Q: The target is a DUF4314 domain-containing protein, or possibly one domain of it: MKPISKERLAHLRKQYPAGARVQLLWMDDMQAPPTGTKGTVWGVDDTGSIMVQWDNGSSLNVVYGIDSCKVIDEKSREEA

The starting minibinder is: MSAKEYENLIKMWHKEYVALQKQFLEALDSGKASKAEISMFESMLEIIEDIQLFLVDKYLEAAAQ

Backbone model:
């Protein structure tokens, strides 16, 4: 298990603040939410994993450098 | 273009995205990245994110679910 730098952790927490809405772009995991699923970030843990509560009920982390998601702006409009 | 073709493009851009993320992490971990260098990485990553999100939208439309 590789130690995470303070610079990396600070950057990740700035980019993925608690409450941010994200949309899954790609995650190669049998238990991954479907591509395009939206979720809410509740933090970045000490290993640098982005903790997400997905709208489909999943809690799988997004691992920066392995999985991909995009922070989206949903405050004024819902996509249906 | 088929849903499968869009999915393949998403995976191709994902590979580019995470490769760039790893370079960015190495730069951050070094402690030597300038503010300009960090901003350049952030801009490049956002472009790829926008490409992938566009493809995800097209994938979902093509899947007709």
């Amino acid at each position: 298990m590789k130690p995470i730098s303070k610079e990396r952790l600070a950057h990740l927490r700035k980019q993925y603040p608690a409450g941010a809405r994200v949309q899954l772009l790609w995650m190669d995991d049998m238990q991954a939410p479907p591509t395009g699923t939206k979720g809410t970030v509740w933090g970045v843990d000490d290993t640098g994993s982005i903790m997400v509560q997905w709208d489909n009920g999943s809690s799988l982390n997004v691992v920066y450098g392995i999985d991909s998601c995009k922070v989206i702006d949903e405050k004024s409009r819902e996509e249906a | 273009m088929s849903a499968k073709e869009y999915e393949n493009l998403i995976k191709m851009w994902h590979k580019e995205y995470v490769a760039l993320q790893k370079q960015f992490l190495e730069a951050l971990d070094s402690g030597k990245a300038s503010k300009a260098e960090i901003s350049m990485f952030e801009s490049m990553l956002e472009i790829i994110e926008d490409i992938q999100l566009f493809l995800v939208d097209k994938y979902l439309e093509a899947a007709a679910q």

Where does it sit?

A: Its two helices cover a site that includes the target's helical Arg8 and His11, strand residues Leu25, Trp26 and Lys70, and the loop from Tyr64 to Asp67. All structures and outcomes here come from prediction, not measurement.

Q: What happens with Ile10Leu, Val18Phe, Asp50Asn and Leu53Gly?

A: A large predicted loss. Glycine gives up nearly all of Leu53's packing against target Gln23, Leu25 and Lys70, and both salt bridges to Lys70 disappear. Position 18 also loses target Ile66. No single replacement can be blamed.

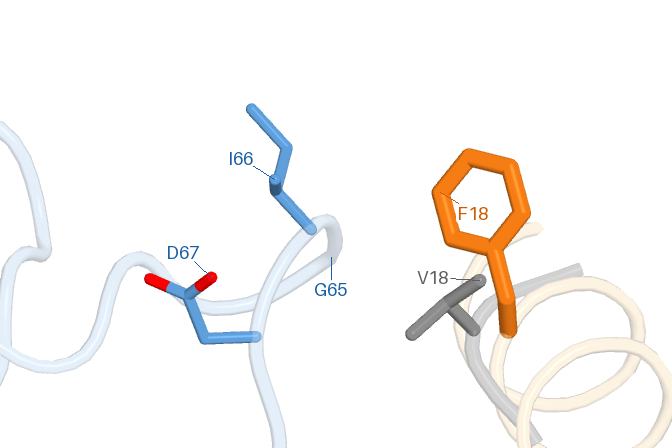
Val18Phe beside target Gly65 and Ile66, with the old side chain gray, the new orange and the target blue. Dashes in these pictures mark polar contacts in a single prediction; a bond that most other predictions lack is treated as absent in the text.

Q: And Leu28Arg with Asp29Phe?

A: The calculation disfavors them. Leu28 rests against target Arg8 and His11, while Asp29 hydrogen-bonds to Ser5 and pairs with Arg8. Neither replacement holds a contact, plausibly because Arg8 loses an acidic partner and meets another positive charge.

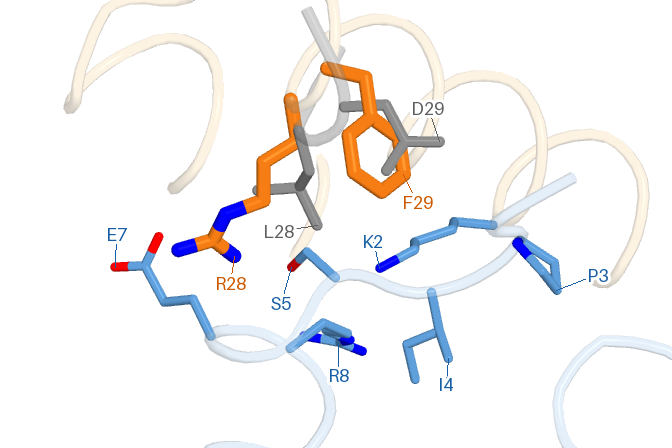
Asp29Phe and Leu28Arg near target Ser5, Glu7 and Arg8, with the old binder overlaid on the new pose.

Q: What about Leu25Asn, Leu28His, Leu45Val and Glu49Asn?

A: The modelled interaction gets weaker. Asn25 hydrogen-bonds to target Arg8 but leaves Tyr64, His28 and Val45 find no lasting partner, and neutral Asn49 cannot keep the salt bridge to target Lys70.

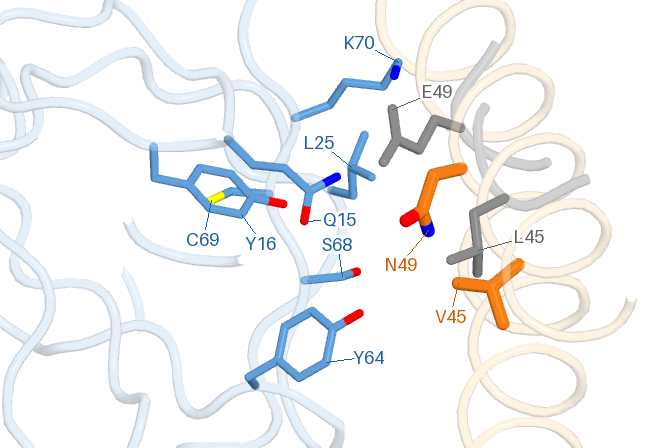
Glu49Asn and Leu45Val near target Leu25, Tyr64 and Lys70.

Q: How do Gln21Ala and Gln52Val fare?

A: They bring a predicted gain, making this mutant the best design so far. Ala21 stays against target Tyr64 while shedding a backbone hydrogen bond to Gly65, and Val52 keeps touching target Leu25. Nonpolar side chains may suit these hydrophobic neighbours better, though neither replacement is isolated.

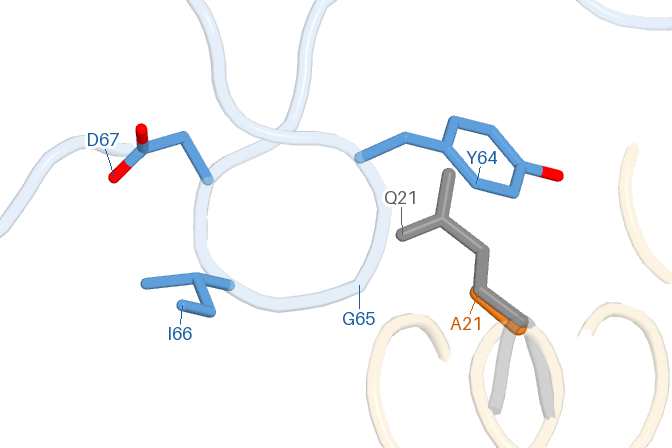
Gln21Ala beside target Tyr64 and Gly65.

Q: On that background, what do Phe24Ile and Leu25Met do?

A: They are predicted to be tolerated, with no clear change, and are not kept. Ile24 only grazes target His11, where phenylalanine packs, but binder Glu42 gains a hydrogen bond there. Met25 preserves leucine's contacts with target Arg8 and Tyr64.

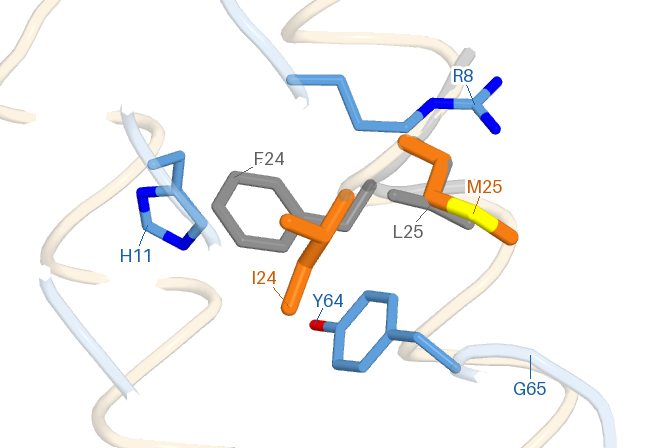
Leu25Met and Phe24Ile near target Arg8, His11 and Tyr64.

Q: What of Lys11Ile, Leu25Ile, Asp29Ile and Val56Leu?

A: They are predicted to be severely damaging. The mutant cannot be placed reliably, so its contacts are unknown. The original residues touch target Trp26, Tyr64 and Thr35, among others, and removing Asp29's charge beside target Arg8 may contribute.

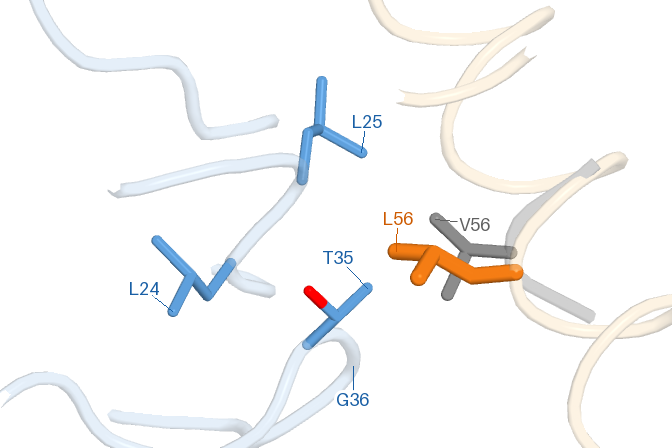
Val56Leu near target Leu25 and Thr35, with the mutant overlaid on the earlier design's pose.

Q: And Val52Met with Ala63Lys?

A: The calculation favors this pair, and both carry forward. Met52 lies against target Leu25 as valine does, and its longer, flexible chain may fit better. Position 63 makes no stable contact either way, so the contacts leave the cause open.

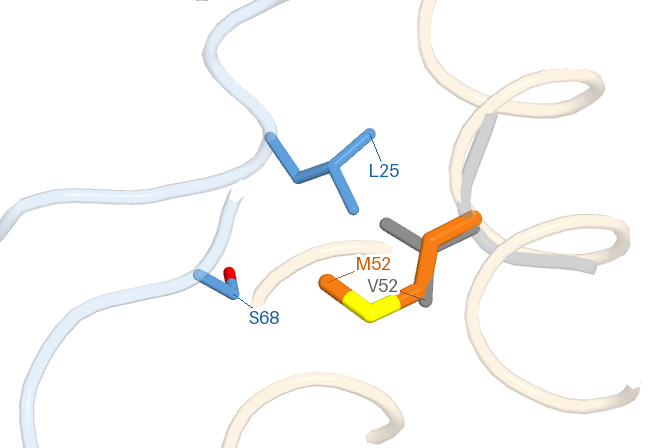
Val52Met beside target Leu25 and Ser68.

Q: What follows from Ala19Lys, Phe24Ile, Leu25Met and Glu26Arg?

A: The modelled interaction gets stronger, and this becomes the best design so far. Ile24 and Met25 behave as before, while Lys19 and Arg26 have no regular target partner. Binder Tyr17 gains a hydrogen bond to the backbone of target Cys69, and binder Glu42 bonds to His11 and reaches Gln15. Since the 24/25 pair is neutral earlier, the added positive charges may help indirectly, though the background also differs.

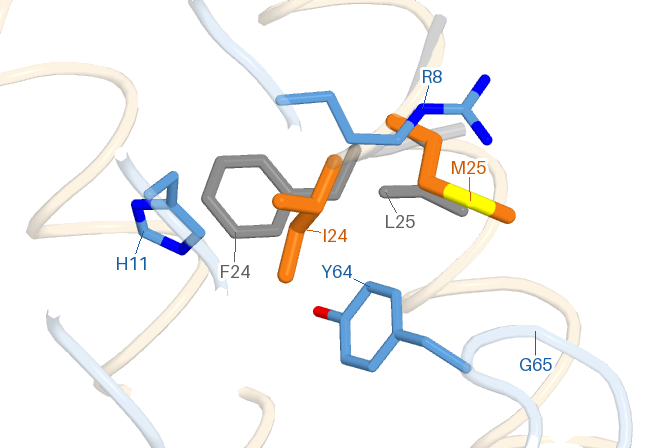
Leu25Met and Phe24Ile with target Arg8, His11, Tyr64 and Gly65.

Q: How about Leu28Phe and Leu53Phe?

A: A predicted loss. Phe28 keeps leucine's neighbours, but Phe53 loses target Leu25, and binder Glu49 loses its salt bridge to Lys70. The rigid rings may fit less well than leucine.

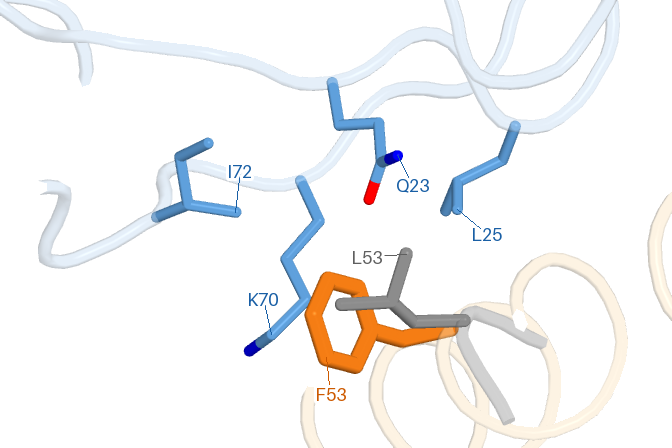
Leu53Phe among target Gln23, Leu25, Lys70 and Ile72.

Q: What do Ile10Gln and Lys22Glu change?

A: They are disfavored by the calculation. Gln10 still meets target Trp26 but offers its ring a more polar partner. Position 22 lets go of target Gly65, and binder Val18 loses Ile66, suggesting a looser fit along that loop.

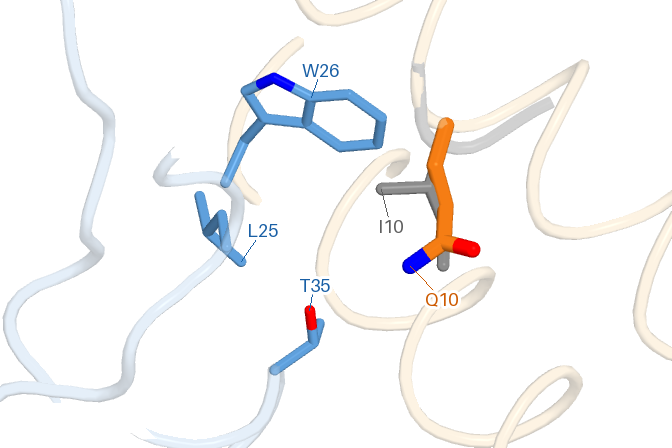
Ile10Gln near target Leu25, Trp26 and Thr35.

Q: And Met25Tyr with Val56Phe?

A: The modelled interaction gets much weaker. Tyr25 adds target Leu12 to methionine's contacts, while Phe56 trades target Leu25 for Gly36. Extra bulk may disturb how the helices sit, but the contacts do not clearly explain so large a drop.

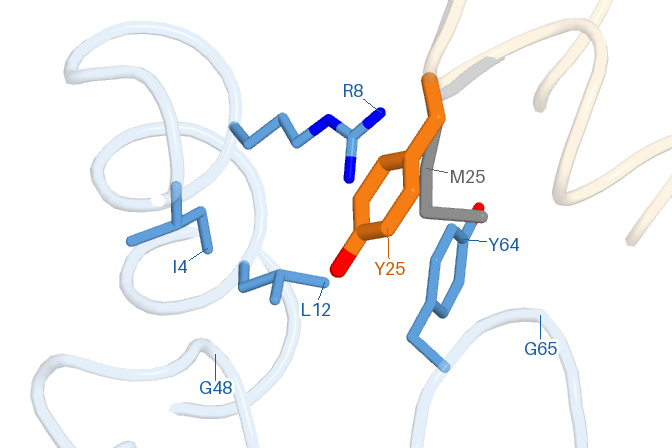
Met25Tyr near target Arg8, Leu12 and Tyr64.

Q: How does the Tyr17Glu, Lys22His mutant do?

A: The pair is predicted to be damaging. Glu17 hydrogen-bonds to target Ser68, replacing tyrosine's packing and its Cys69 bond, and binder His14 loses Ser68. His22 still touches target Gly65, so position 17 is the likelier cause.

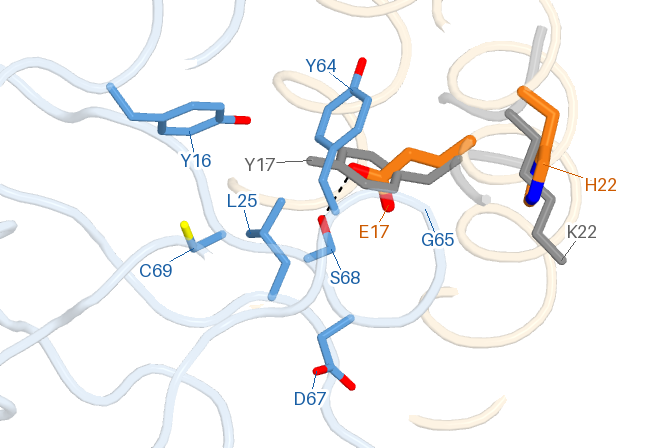
Tyr17Glu and Lys22His near target Gly65, Ser68 and Cys69.

Q: What about Val18Ala, Glu42Val, Glu49Arg and Val56Ala?

A: The calculation strongly disfavors them. Ala18 withdraws from target Gly65 and Ile66, Ala56 from Leu25 and Thr35, and Val42 from His11 and Gln15, leaving only glancing contact. Arg49's new hydrogen bonds to target Tyr16 and Cys69 apparently cannot compensate.

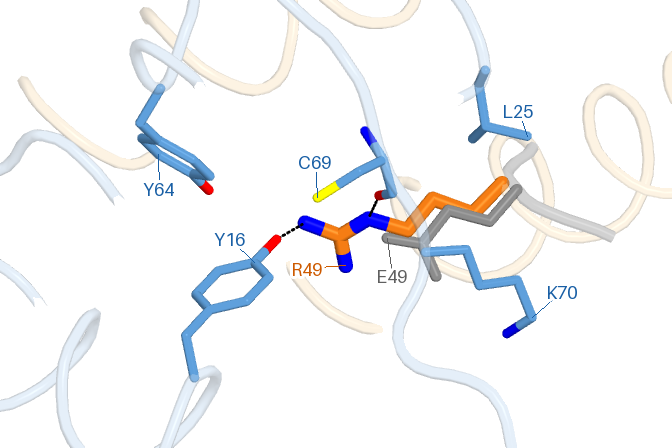
Glu49Arg among target Tyr16, Cys69 and Lys70.

Q: And Tyr17Lys, Ala21Tyr, Lys22Gln and Leu53Gln?

A: The predicted loss is large. Gln53 retains target Lys70 but loses Gln23 and Leu25, and Lys17 hydrogen-bonds to target Ser68 instead of Cys69. Tyr21 reaches target Gly65 as binder positions 18 and 22 leave it, perhaps because the ring props the helix away.

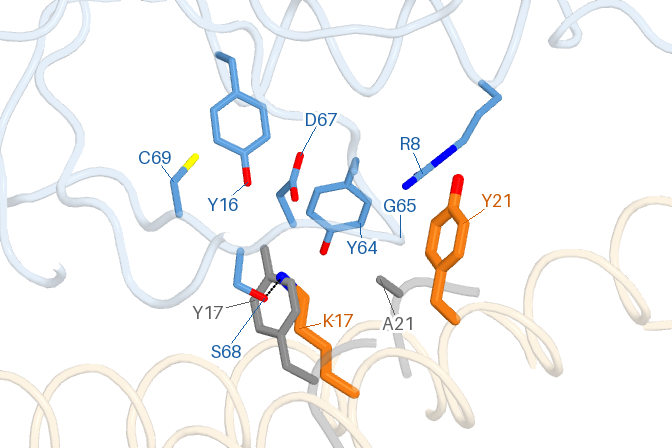
Tyr17Lys and Ala21Tyr near target Tyr64, Gly65 and Ser68.

Q: What if Glu49Arg comes with Leu53Ile?

A: The modelled interaction weakens. Ile53 keeps leucine's partners, and Arg49 again bonds to target Tyr16 and Cys69 while giving up the Lys70 salt bridge. Binder Glu46 forms one instead, yet like charges side by side, or isoleucine's different branching, may still be costly.

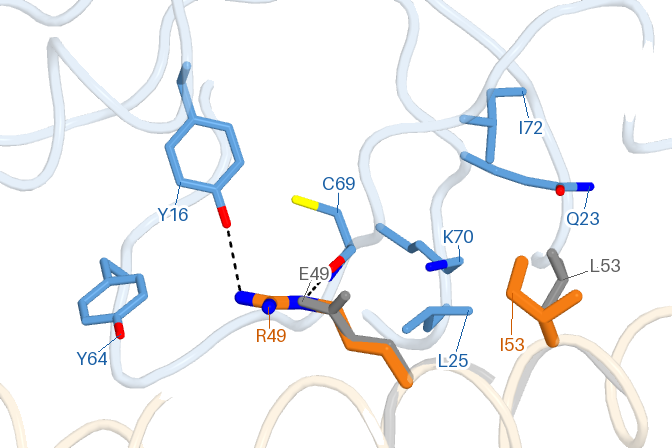
Glu49Arg and Leu53Ile near target Tyr16, Leu25 and Lys70.

Q: How do Ile38Leu and Glu42Gln fare?

A: They are predicted to be neutral and are not kept. Position 38 loses only a faint contact with target His11, and Gln42 hydrogen-bonds to His11 and Gln15, suggesting that charge is optional there. Binder Tyr17's bond to Cys69 disappears without evident cost.

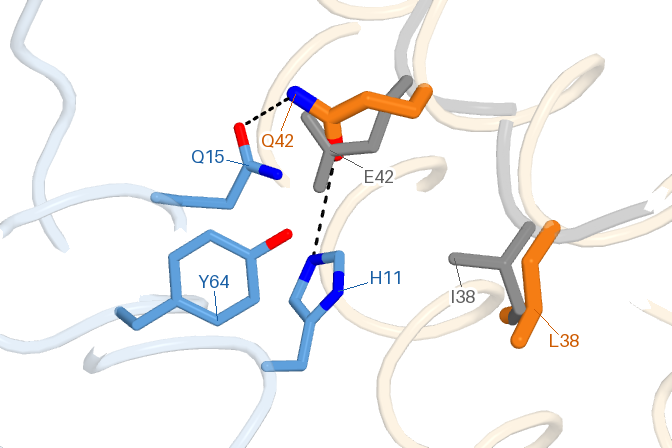
Glu42Gln and Ile38Leu near target His11, Gln15 and Tyr64.

Q: Which design comes out best overall?

A: The one carrying Ala19Lys, Gln21Ala, Phe24Ile, Leu25Met, Glu26Arg, Gln52Met and Ala63Lys, a large predicted gain over the start with a confidently modelled interface: MSAKEYENLIKMWHKEYVKLAKQIMRALDSGKASKAEISMFESMLEIIEDIMLFLVDKYLEAKAQ

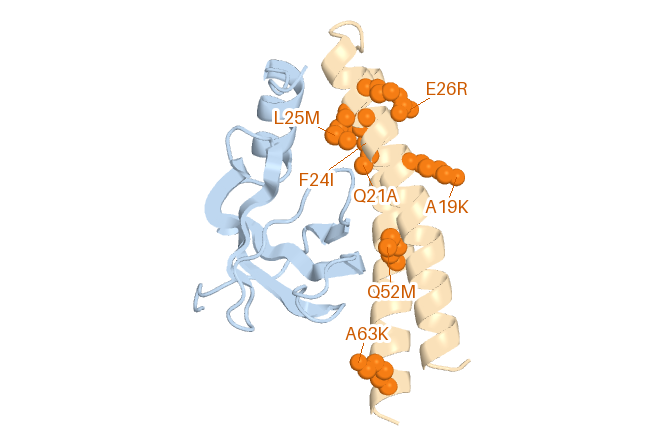
The final complex, with the target pale blue, the binder pale orange and the changed side chains as orange spheres.

Q: What does this target want from a binder?

A: On the binder's first helix, the predictions favor Ile10 against target Trp26, His14 and Tyr17 at Ser68, and Val18, a small Ala21 and Lys22 along the Tyr64 loop. Target Arg8 suits leucine or methionine at binder position 25, leucine at 28 and aspartate at 29.

On the second helix, they favor a hydrogen-bonding residue at 42 facing target His11, acids at 49 and 50 facing Lys70, and nonpolar Met52, Leu53 and Val56 around target Leu25.

They disfavor mutants that remove those acids or Asp29, shrink 18, 53 or 56, or put aromatic rings at 21, 25, 53 or 56. Every mutant combines replacements, so each preference at a single position remains an inference.